Swapping residues in a nanobody against FdxN element excision controlling factor protein

The target is the bacterial FdxN element excision controlling factor protein.

Target sequence: MDCQVESYQAIAQEIINDYARYQPSLGEIELRAIADGDSYLLISFGWNGDRRVHSTIIHLRIVDGKFWIERDETEEGVTQDLLERNVPKSDIVLAFYHPEDRKLTEFANA

Starting nanobody, numbered sequentially along the chain: QVQLQESGGGLVQAGGSLRLSCAASGTVSGILEEGWYRQAPGKEREFVAAIVFKVLKGYADSVKGRFTISRDNAKNTVYLQMNSLKPEDTAVYYCAVTLRLPLDPGSYAYWGQGTQVTVSS

Here is the predicted structure of the unmutated complex.
């Protein structure tokens, strides 16, 4: 396994674990960090009154040595977290954009 | 850093309505929660309403059914619609945001300067 890939795996794990420690003001909502292979998720679930809450907040992948941000409901917080950890923009894919729209960004297409 | 500016406060008679606005500027990425709090003279600041992850809304029991929190993503503005106002709602209303990590040590919450709401009998 490539040393950089192992470093990126540790970064991804750290990011979702850090978010999972956040305690929302809405006390019936839980956050759970889940990792399987190179897929890293933060899910929220619980109850808001009598309404069921279940949603994916972050979905981050490592594909061919790059971060793929499939979902980020934190106002691009995951992108910023990666940049602050010195991940180059060329190693970040904004996967929530259509491939043709990624060309308009300063991040990687794939 | 985030800067928050509340507006829309004022004097209103009991049973009336007001809409508060909270405009966010500066670095707005990484916001996890946006909320409203209030403080009456001689009392502790108390929770009023919040939006978590842009979609999950919650309210204090004392305002449930009368107040509505909402968000205009294009304007980076959070609103508090206050209906059926009571004299007990008189307070300075503050908006606040919770930013992403690190959470330790200390809080990464940012607060506005507040807007006065006065409800007369």
């Amino acid at each position: 396994m490539d040393c950089q890939v192992e470093s990126y795996q540790a970064i991804a794990q750290e990011i979702i674990n850090d978010y999972a420690r956040y305690q929302p003001s809405l006390g019936e909502i839980e956050l759970r960090a889940i990792a399987d292979g190179d897929s890293y998720l933060l899910i929220s679930f619980g109850w808001n009154g009598d309404r069921r809450v279940h949603s994916t907040i972050i979905h981050l992948r490592i594909v061919d040595g790059k971060f793929w941000i499939e979902r980020d409901e934190t106002e691009e917080g995951v992108t910023q977290d990666l940049l602050e950890r010195n991940v180059p923009k060329s190693d970040i894919v904004l996967a929530f954009y259509h491939p043709e729209d990624r060309k308009l960004t300063e991040f990687a297409n794939a | 850093q985030v800067q928050l500016q509340e507006s829309g406060g004022g004097l209103v008679q009991a049973g009336g309505s007001l809409r508060l606005s909270c405009a966010a500027s500066g670095t707005v990425s990484g916001i996890l929660e946006e909320g409203w709090y209030r403080q009456a003279p001689g009392k502790e600041r108390e929770f009023v309403a919040a939006i978590v992850f842009k979609v999950l809304k919650g309210y204090a029991d004392s305002v449930k059914g009368r107040f509505t929190i909402s968000r205009d993503n294009a304007k980076n503005t959070v609103y508090l619609q206050m209906n059926s106002l009571k004299p007990e709602d008189t307070a300075v209303y503050y908006c606040a945001v919770t930013l992403r990590l690190p959470l330790d040590p200390g809080s990464y919450a940012y607060w506005g300067q507040g807007t006065q709401v006065t409800v007369s009998s």

Every structure and outcome here comes from a computer prediction, and none from an experiment.

Problem: What does Thr98Lys/Arg100Phe in CDR3 do to the starting binder?

Solution: Predicted binding is stronger, and this variant becomes the best design so far. Thr98 only grazes the target's Tyr22, whereas the longer lysine hydrogen-bonds to target Ser25. Phe100 gives up arginine's salt bridges to target Asp81 and Glu84, keeps the contact with Tyr19 and adds Asp18. The binder's Tyr37, Pro102 and Leu103 also gain contacts. A closer overall fit may outweigh the lost charge pairs, though neither swap can be credited alone.

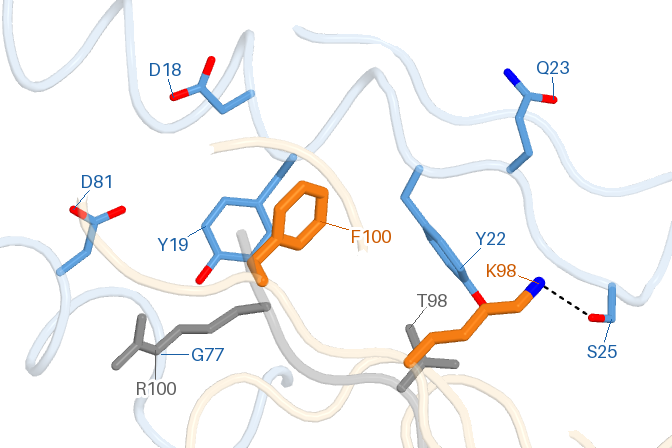
Thr98Lys/Arg100Phe near target Asp18, Tyr19, Tyr22, Ser25 and Asp81, with old side chains gray, new ones orange and target residues blue. These views use one predicted model apiece and draw its polar contacts as dashes; a bond that most other predictions lack is treated as absent in the text.

Problem: How does the binder fare with Gly58Pro/Pro105Leu?

Solution: The pair is computed to be highly unfavorable, and the variant has no reliable placement on the target. Beforehand, Gly58 in CDR2 brushes target Leu26 and Asn48, and Pro105 in CDR3 brushes Asp18 and Arg21. Proline restricts the backbone far more than glycine, so CDR2 may be distorted, but either swap could be responsible.

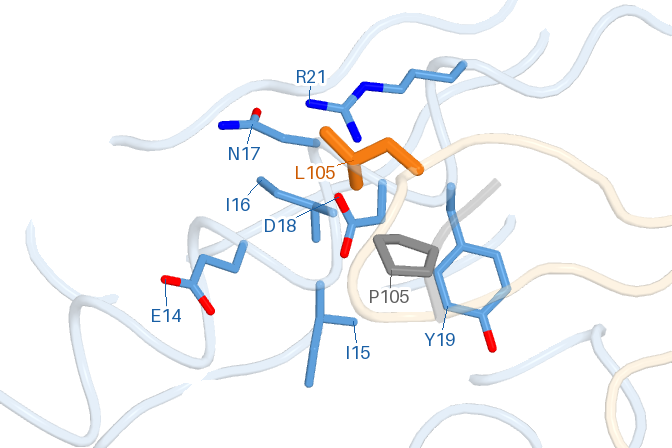
Pro105Leu, overlaid on the earlier design's pose, near target Asp18, Tyr19 and Arg21.

Problem: What happens with Gly58Leu alone?

Solution: Predicted binding is much weaker, with no dependable pose. Glycine's light contact with target Leu26 and Asn48 does not explain so large an effect. Since the proline variant also fares badly, this position may lack room for a side chain or need a backbone shape that favors glycine.

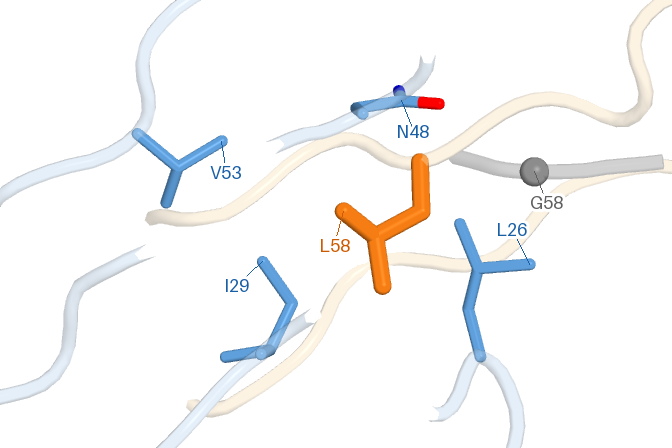
Gly58Leu near target Leu26, Ile29, Asn48 and Val53.

Problem: What is the effect of Val55Ile/Phe100Leu/Asp104Thr?

Solution: The modelled interaction gets stronger, and all three swaps are carried forward. Val55 in CDR2 has no lasting contact, but isoleucine, one carbon larger, reaches the target's hydrophobic Ile57. Leu100 lies against target Asp18 and Tyr19 as phenylalanine did, so a ring seems unnecessary. Neither residue at binder position 104 holds a contact.

Elsewhere, binder Val52 gains target Pro24, while binder Leu32 loses target Thr74 and binder Tyr37 loses its hydrogen bond to target Ser25. The added hydrophobic packing is a plausible source of the gain, but no swap is isolated.

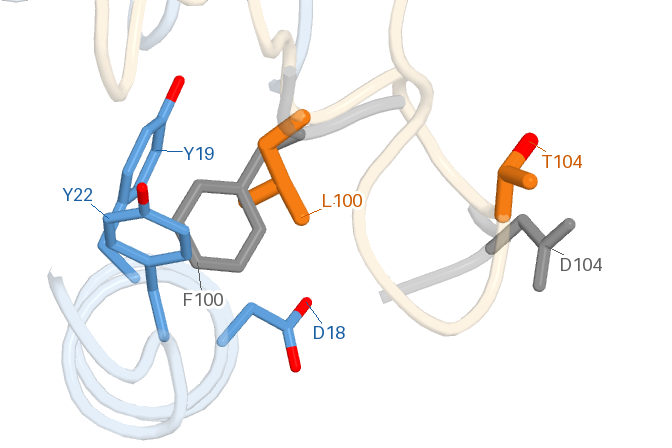
Phe100Leu and Asp104Thr, with target Asp18, Tyr19 and Tyr22.

Problem: How does Glu33Tyr in CDR1 change things?

Solution: This variant is expected to be a much weaker binder, and its position on the target is uncertain. Glu33 hydrogen-bonds to target Tyr22 and to both the side chain and backbone of Ser25. A carboxylate can accept several hydrogen bonds at once, an arrangement that tyrosine's bulky ring and single hydroxyl probably cannot reproduce.

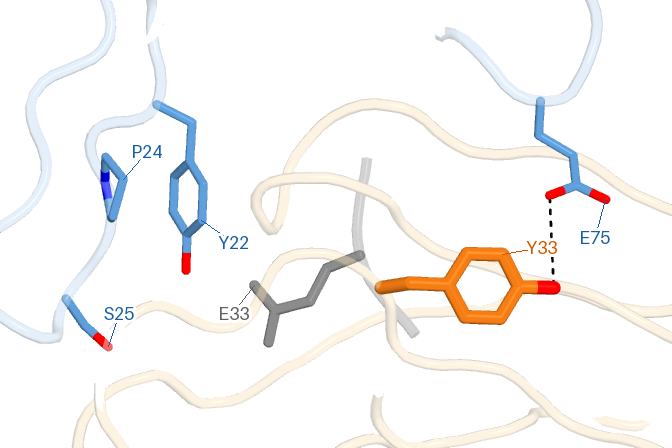
Glu33Tyr near target Tyr22, Pro24 and Ser25.

Problem: What does Ser107Asn do in CDR3?

Solution: Predicted binding is weaker. Serine and asparagine both just skim the target's Tyr22, so the larger side chain adds no interaction, and the contacts leave the decline unexplained.

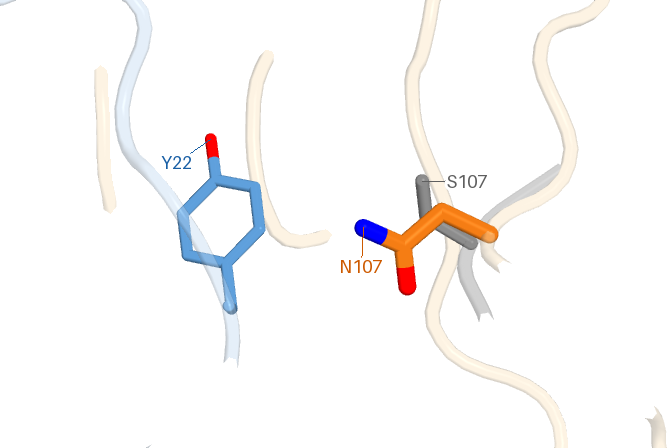
Ser107Asn beside target Tyr22.

Problem: What comes of Gly30Asp in CDR1?

Solution: The variant is far less likely to bind, by the model, which finds no convincing pose. Gly30 forms a backbone-to-backbone hydrogen bond with target Thr74, requiring a close approach of the two chains. Aspartate may crowd that approach, and it brings negative charge toward a loop already carrying the target's Glu73, Glu75 and Glu76.

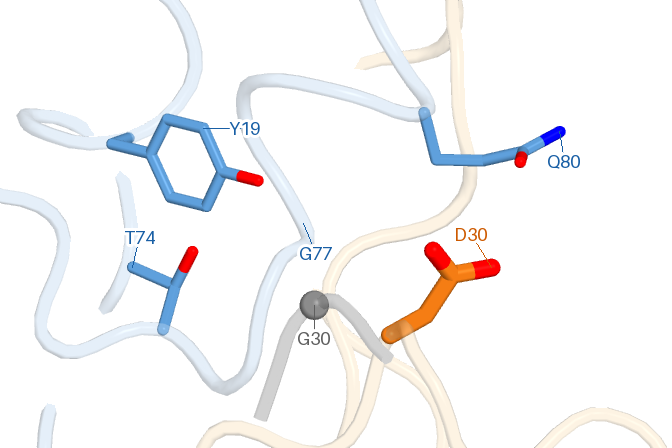
Gly30Asp near target Tyr19, Thr74, Gly77 and Gln80.

Problem: How does Phe53Ile in CDR2 affect the interaction?

Solution: The modelled interaction gets much weaker, and no clear binding mode remains. Phe53 rests against target Leu31, Ile57 and Thr74, a largely hydrophobic patch. Isoleucine is hydrophobic too, but it is shorter and branched, and probably cannot fill the space as the flat ring does.

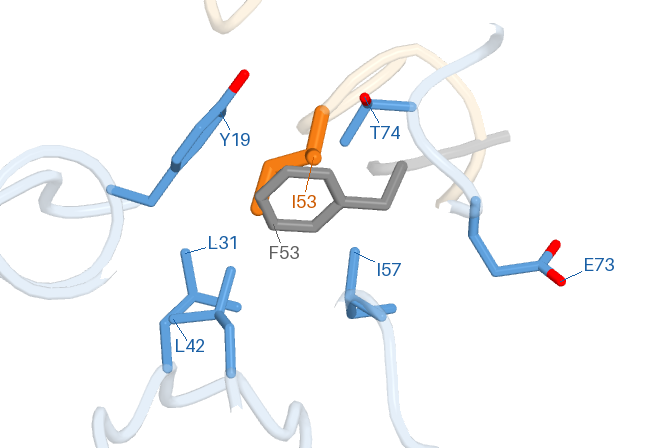
Phe53Ile among target Tyr19, Leu31, Leu42, Ile57 and Thr74.

Problem: What about Ile31Ala/Leu32Phe in CDR1?

Solution: Together they are computed to be very unfavorable, leaving the pose unresolved. The binder's Ile31 makes a backbone hydrogen bond with target Thr74 and leans on Glu75, while its Leu32 nestles against target Tyr19 and Tyr22. Alanine could remove support, phenylalanine could crowd the tyrosines, or both.

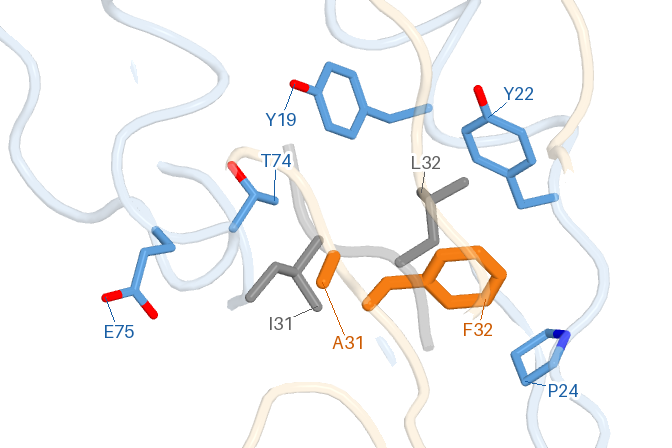
Ile31Ala/Leu32Phe near target Tyr19, Tyr22, Thr74 and Glu75.

Problem: Where does Phe53Asn/Ser107Ile leave the binder?

Solution: It is expected to be a far weaker binder, with no trustworthy pose. Asparagine offers a small polar amide to the target's Leu31, Ile57 and Thr74 in place of a ring. That is the likelier cause, given the isoleucine result at position 53. Still, the swap at binder Ser107, on the fringe of target Tyr22, may contribute.

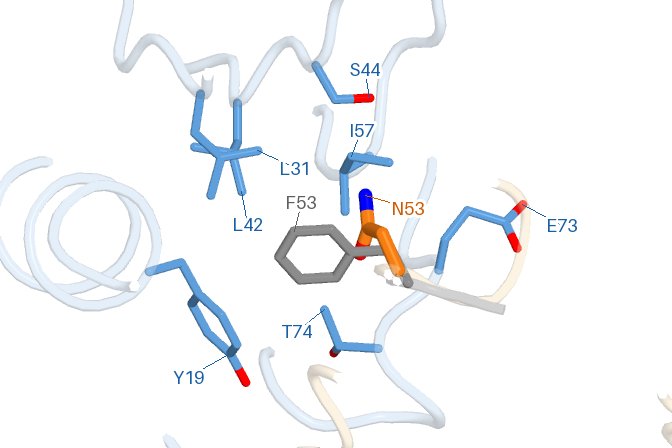
Phe53Asn, overlaid on the earlier design's pose, among target Tyr19, Leu31, Ile57 and Thr74.

Problem: And Phe53Ser on its own?

Solution: Predicted binding is again much weaker, and the binder finds no settled position. Serine is small and polar, so it presumably leaves empty most of the space that the ring fills against target Leu31, Ile57 and Thr74.

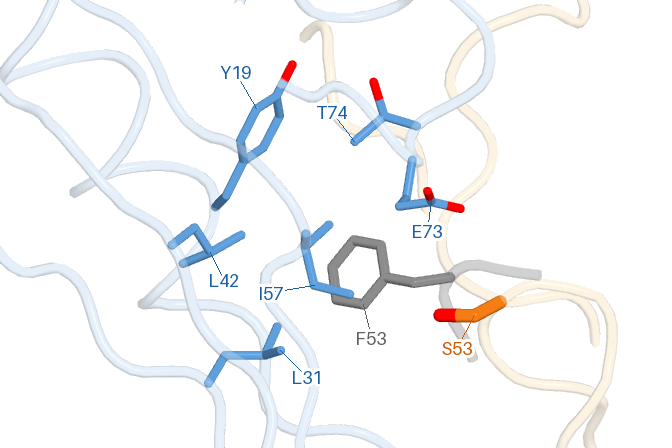
Phe53Ser among target Tyr19, Leu31, Ile57 and Thr74.

Problem: What does Pro105Gly in CDR3 do?

Solution: The swap is computed to be favorable, and it joins the best design so far. Pro105 has no persistent target contact by this stage, and glycine only brushes target Asp18 and Arg21, too little to explain the gain. A more flexible backbone may let the loop settle better. The earlier leucine here came with Gly58Pro, so it says little about this idea.

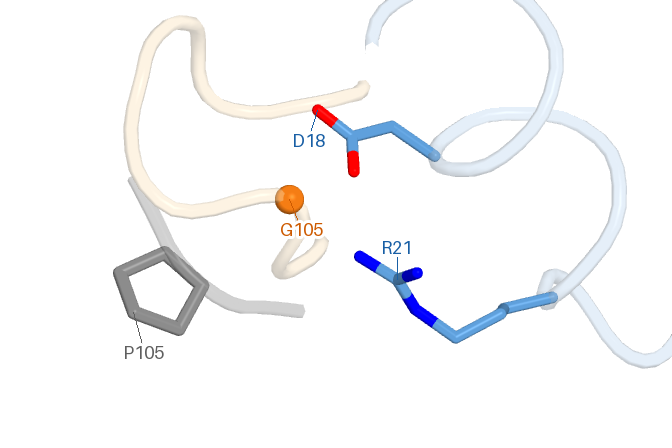
Pro105Gly near target Asp18 and Arg21.

Problem: How does the binder respond to Phe53Arg/Leu56Ile/Gly58Asp in CDR2?

Solution: The modelled interaction gets far weaker, with no credible pose. Going in, Phe53 contacts target Tyr19 as well as Leu31, Ile57 and Thr74, and Leu56 sits against target Leu26, Ile29 and Val53. Arginine puts a charge on the first hydrophobic patch, isoleucine changes the shape offered to the second, and aspartate adds a side chain near target Leu26 and Asn48. Single swaps at binder positions 53 and 58 are already very costly, so Leu56Ile cannot be judged.

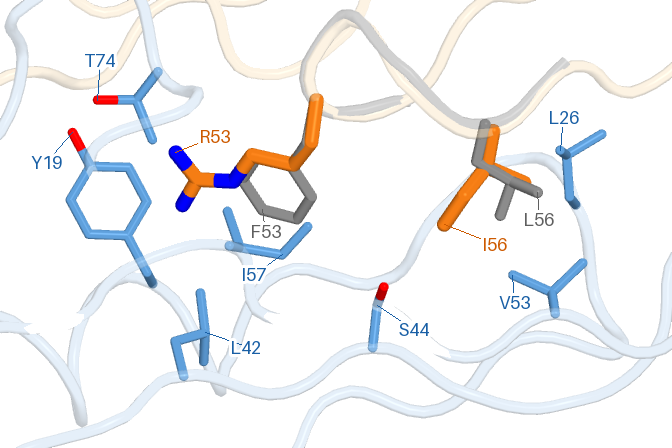
Phe53Arg and Leu56Ile, overlaid on the earlier design's pose, near target Tyr19, Leu26, Val53, Ile57 and Thr74.

Problem: What is the result of Glu33Arg?

Solution: By the model, this variant is much less likely to bind, and it cannot be placed with confidence. Glu33 both packs against and hydrogen-bonds to target Tyr22 and Ser25. Arginine is longer and donates hydrogen bonds where glutamate accepts them. Together with the tyrosine result, this suggests that the site needs an acceptor of glutamate's size.

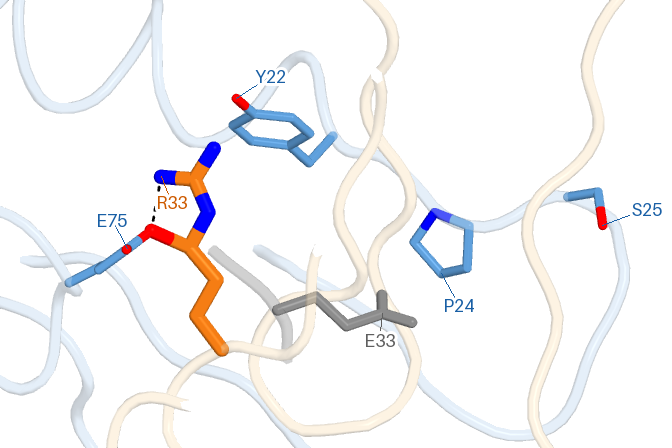
Glu33Arg near target Tyr22, Pro24, Ser25 and Glu75.

Problem: What follows from Ser29Gly/Leu32Pro/Tyr59Ser?

Solution: Predicted binding is far weaker, and no pose stands out. The binder's Ser29 only skims the target from Thr74 to Gly77 and at Gln80, and its Tyr59 has no regular contact. Leu32 is the main suspect, because proline would reduce its reach toward target Tyr19 and Tyr22 and could bend CDR1. The triple swap cannot confirm this.

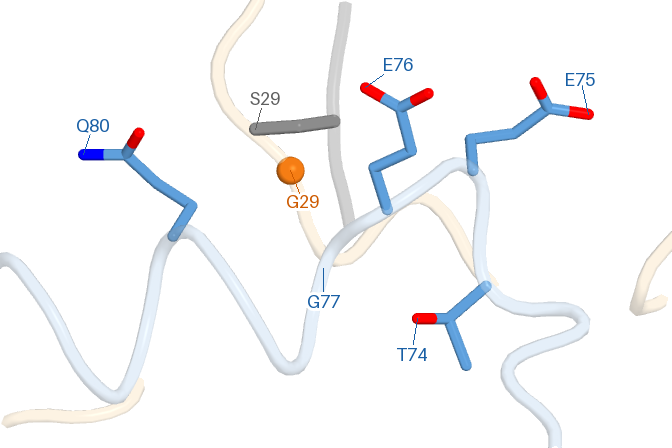
Ser29Gly near target Thr74, Glu75, Glu76, Gly77 and Gln80.

Problem: How does Ser29Tyr/Ile55Phe/Leu103Phe play out?

Solution: This variant is expected to be a weaker binder. Tyr29 now lies against target Glu76 and Gln80. Phe55 keeps target Ile57 and adds the target's Ser55, and Phe103 contacts target Glu84 and Arg85 just as leucine did. However, binder Phe53 loses target Tyr19, and binder Pro102 loses target Glu84. The three rings may gain their contacts at the price of shifting the binder from a better fit.

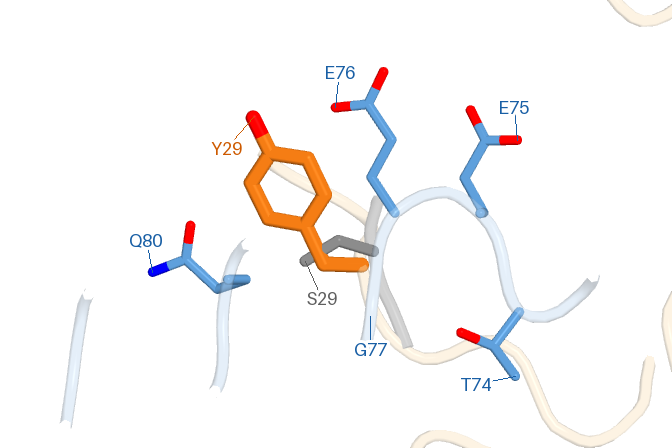
Ser29Tyr near target Glu75, Glu76 and Gln80.

Problem: What do the swaps Lys57Ile/Lys98Ile/Pro102Arg do?

Solution: They are computed to be strongly unfavorable. The binder's Ile57 retains the backbone hydrogen bond to target Asn48, and Ile98 rests on target Tyr22 as the lysine does by now. Arg102 keeps proline's packing on target Asp81 and Glu84, forms salt bridges with both and adds Gln80.

Meanwhile, binder Leu103 loses target Glu84 and Arg85, and binder Phe53 loses target Tyr19. Replacing the rigid proline may rearrange CDR3, and losing two lysines may also matter against this acidic target. Whatever the cause, the new salt bridges do not compensate.

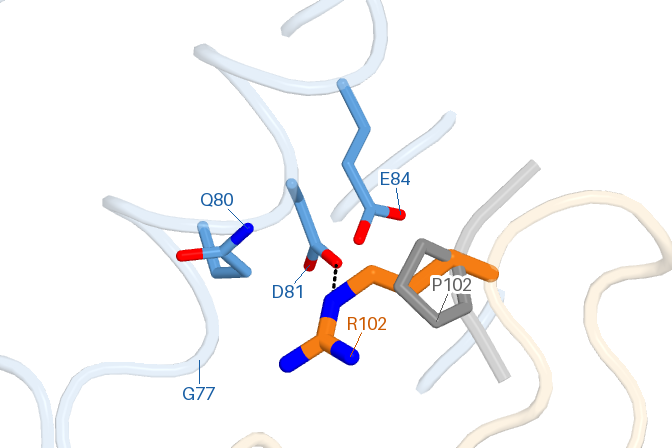
Pro102Arg near target Gln80, Asp81 and Glu84.

Problem: What happens with Phe53Tyr?

Solution: The modelled interaction gets much weaker, and the pose becomes unreliable. Tyrosine adds only a hydroxyl to the ring that sits among target Tyr19, Leu31, Ile57 and Thr74. The site seems to be both snug and nonpolar, with no room or hydrogen-bond partner for that extra group.

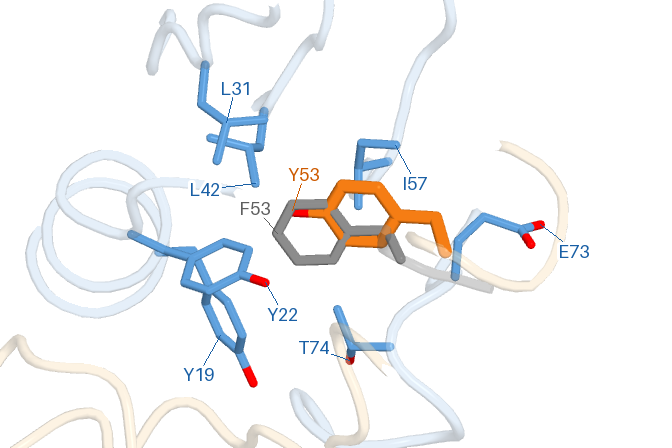
Phe53Tyr among target Tyr19, Leu31, Leu42, Ile57 and Thr74.

The best design overall differs from the start by Val55Ile/Thr98Lys/Arg100Leu/Asp104Thr/Pro105Gly. Its predicted binding is much stronger than that of the starting nanobody, though confidence in the modelled interface is only moderate.

Final sequence: QVQLQESGGGLVQAGGSLRLSCAASGTVSGILEEGWYRQAPGKEREFVAAIVFKILKGYADSVKGRFTISRDNAKNTVYLQMNSLKPEDTAVYYCAVKLLLPLTGGSYAYWGQGTQVTVSS

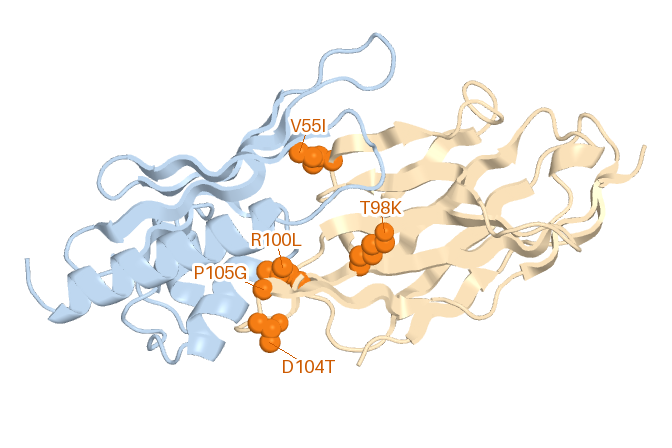
The whole final complex, with the target pale blue, the binder pale orange and side chains that differ from the start as orange spheres.

For this target, the predictions favor keeping phenylalanine at binder position 53, against target Tyr19, Leu31, Ile57 and Thr74, and glutamate at 33, hydrogen-bonded to target Tyr22 and Ser25. They also favor glycine at 30, where the backbone pairs with target Thr74, and at 58, beside target Leu26 and Asn48.

Around these positions, the favored design uses medium-sized hydrophobic side chains, although the evidence comes from combined swaps. Ile31 meets target Glu75, Leu32 and Leu100 meet target Tyr19, and Val52, Ile55 and Leu56 cover target Pro24, Leu26, Ile29, Val53 and Ile57. In CDR3, Lys98 rests on target Tyr22, Pro102 and Leu103 lie along the target helix from Asp81 to Arg85, and glycine is preferred to proline at 105.

The predictions argue against replacing Phe53, even with tyrosine, giving up the carboxylate at 33, adding side chains at 30 or 58, or enlarging Ser107. Extra aromatic contacts and salt bridges to the target's acidic helix are no guarantee of stronger predicted binding, particularly when existing packing is lost along the way.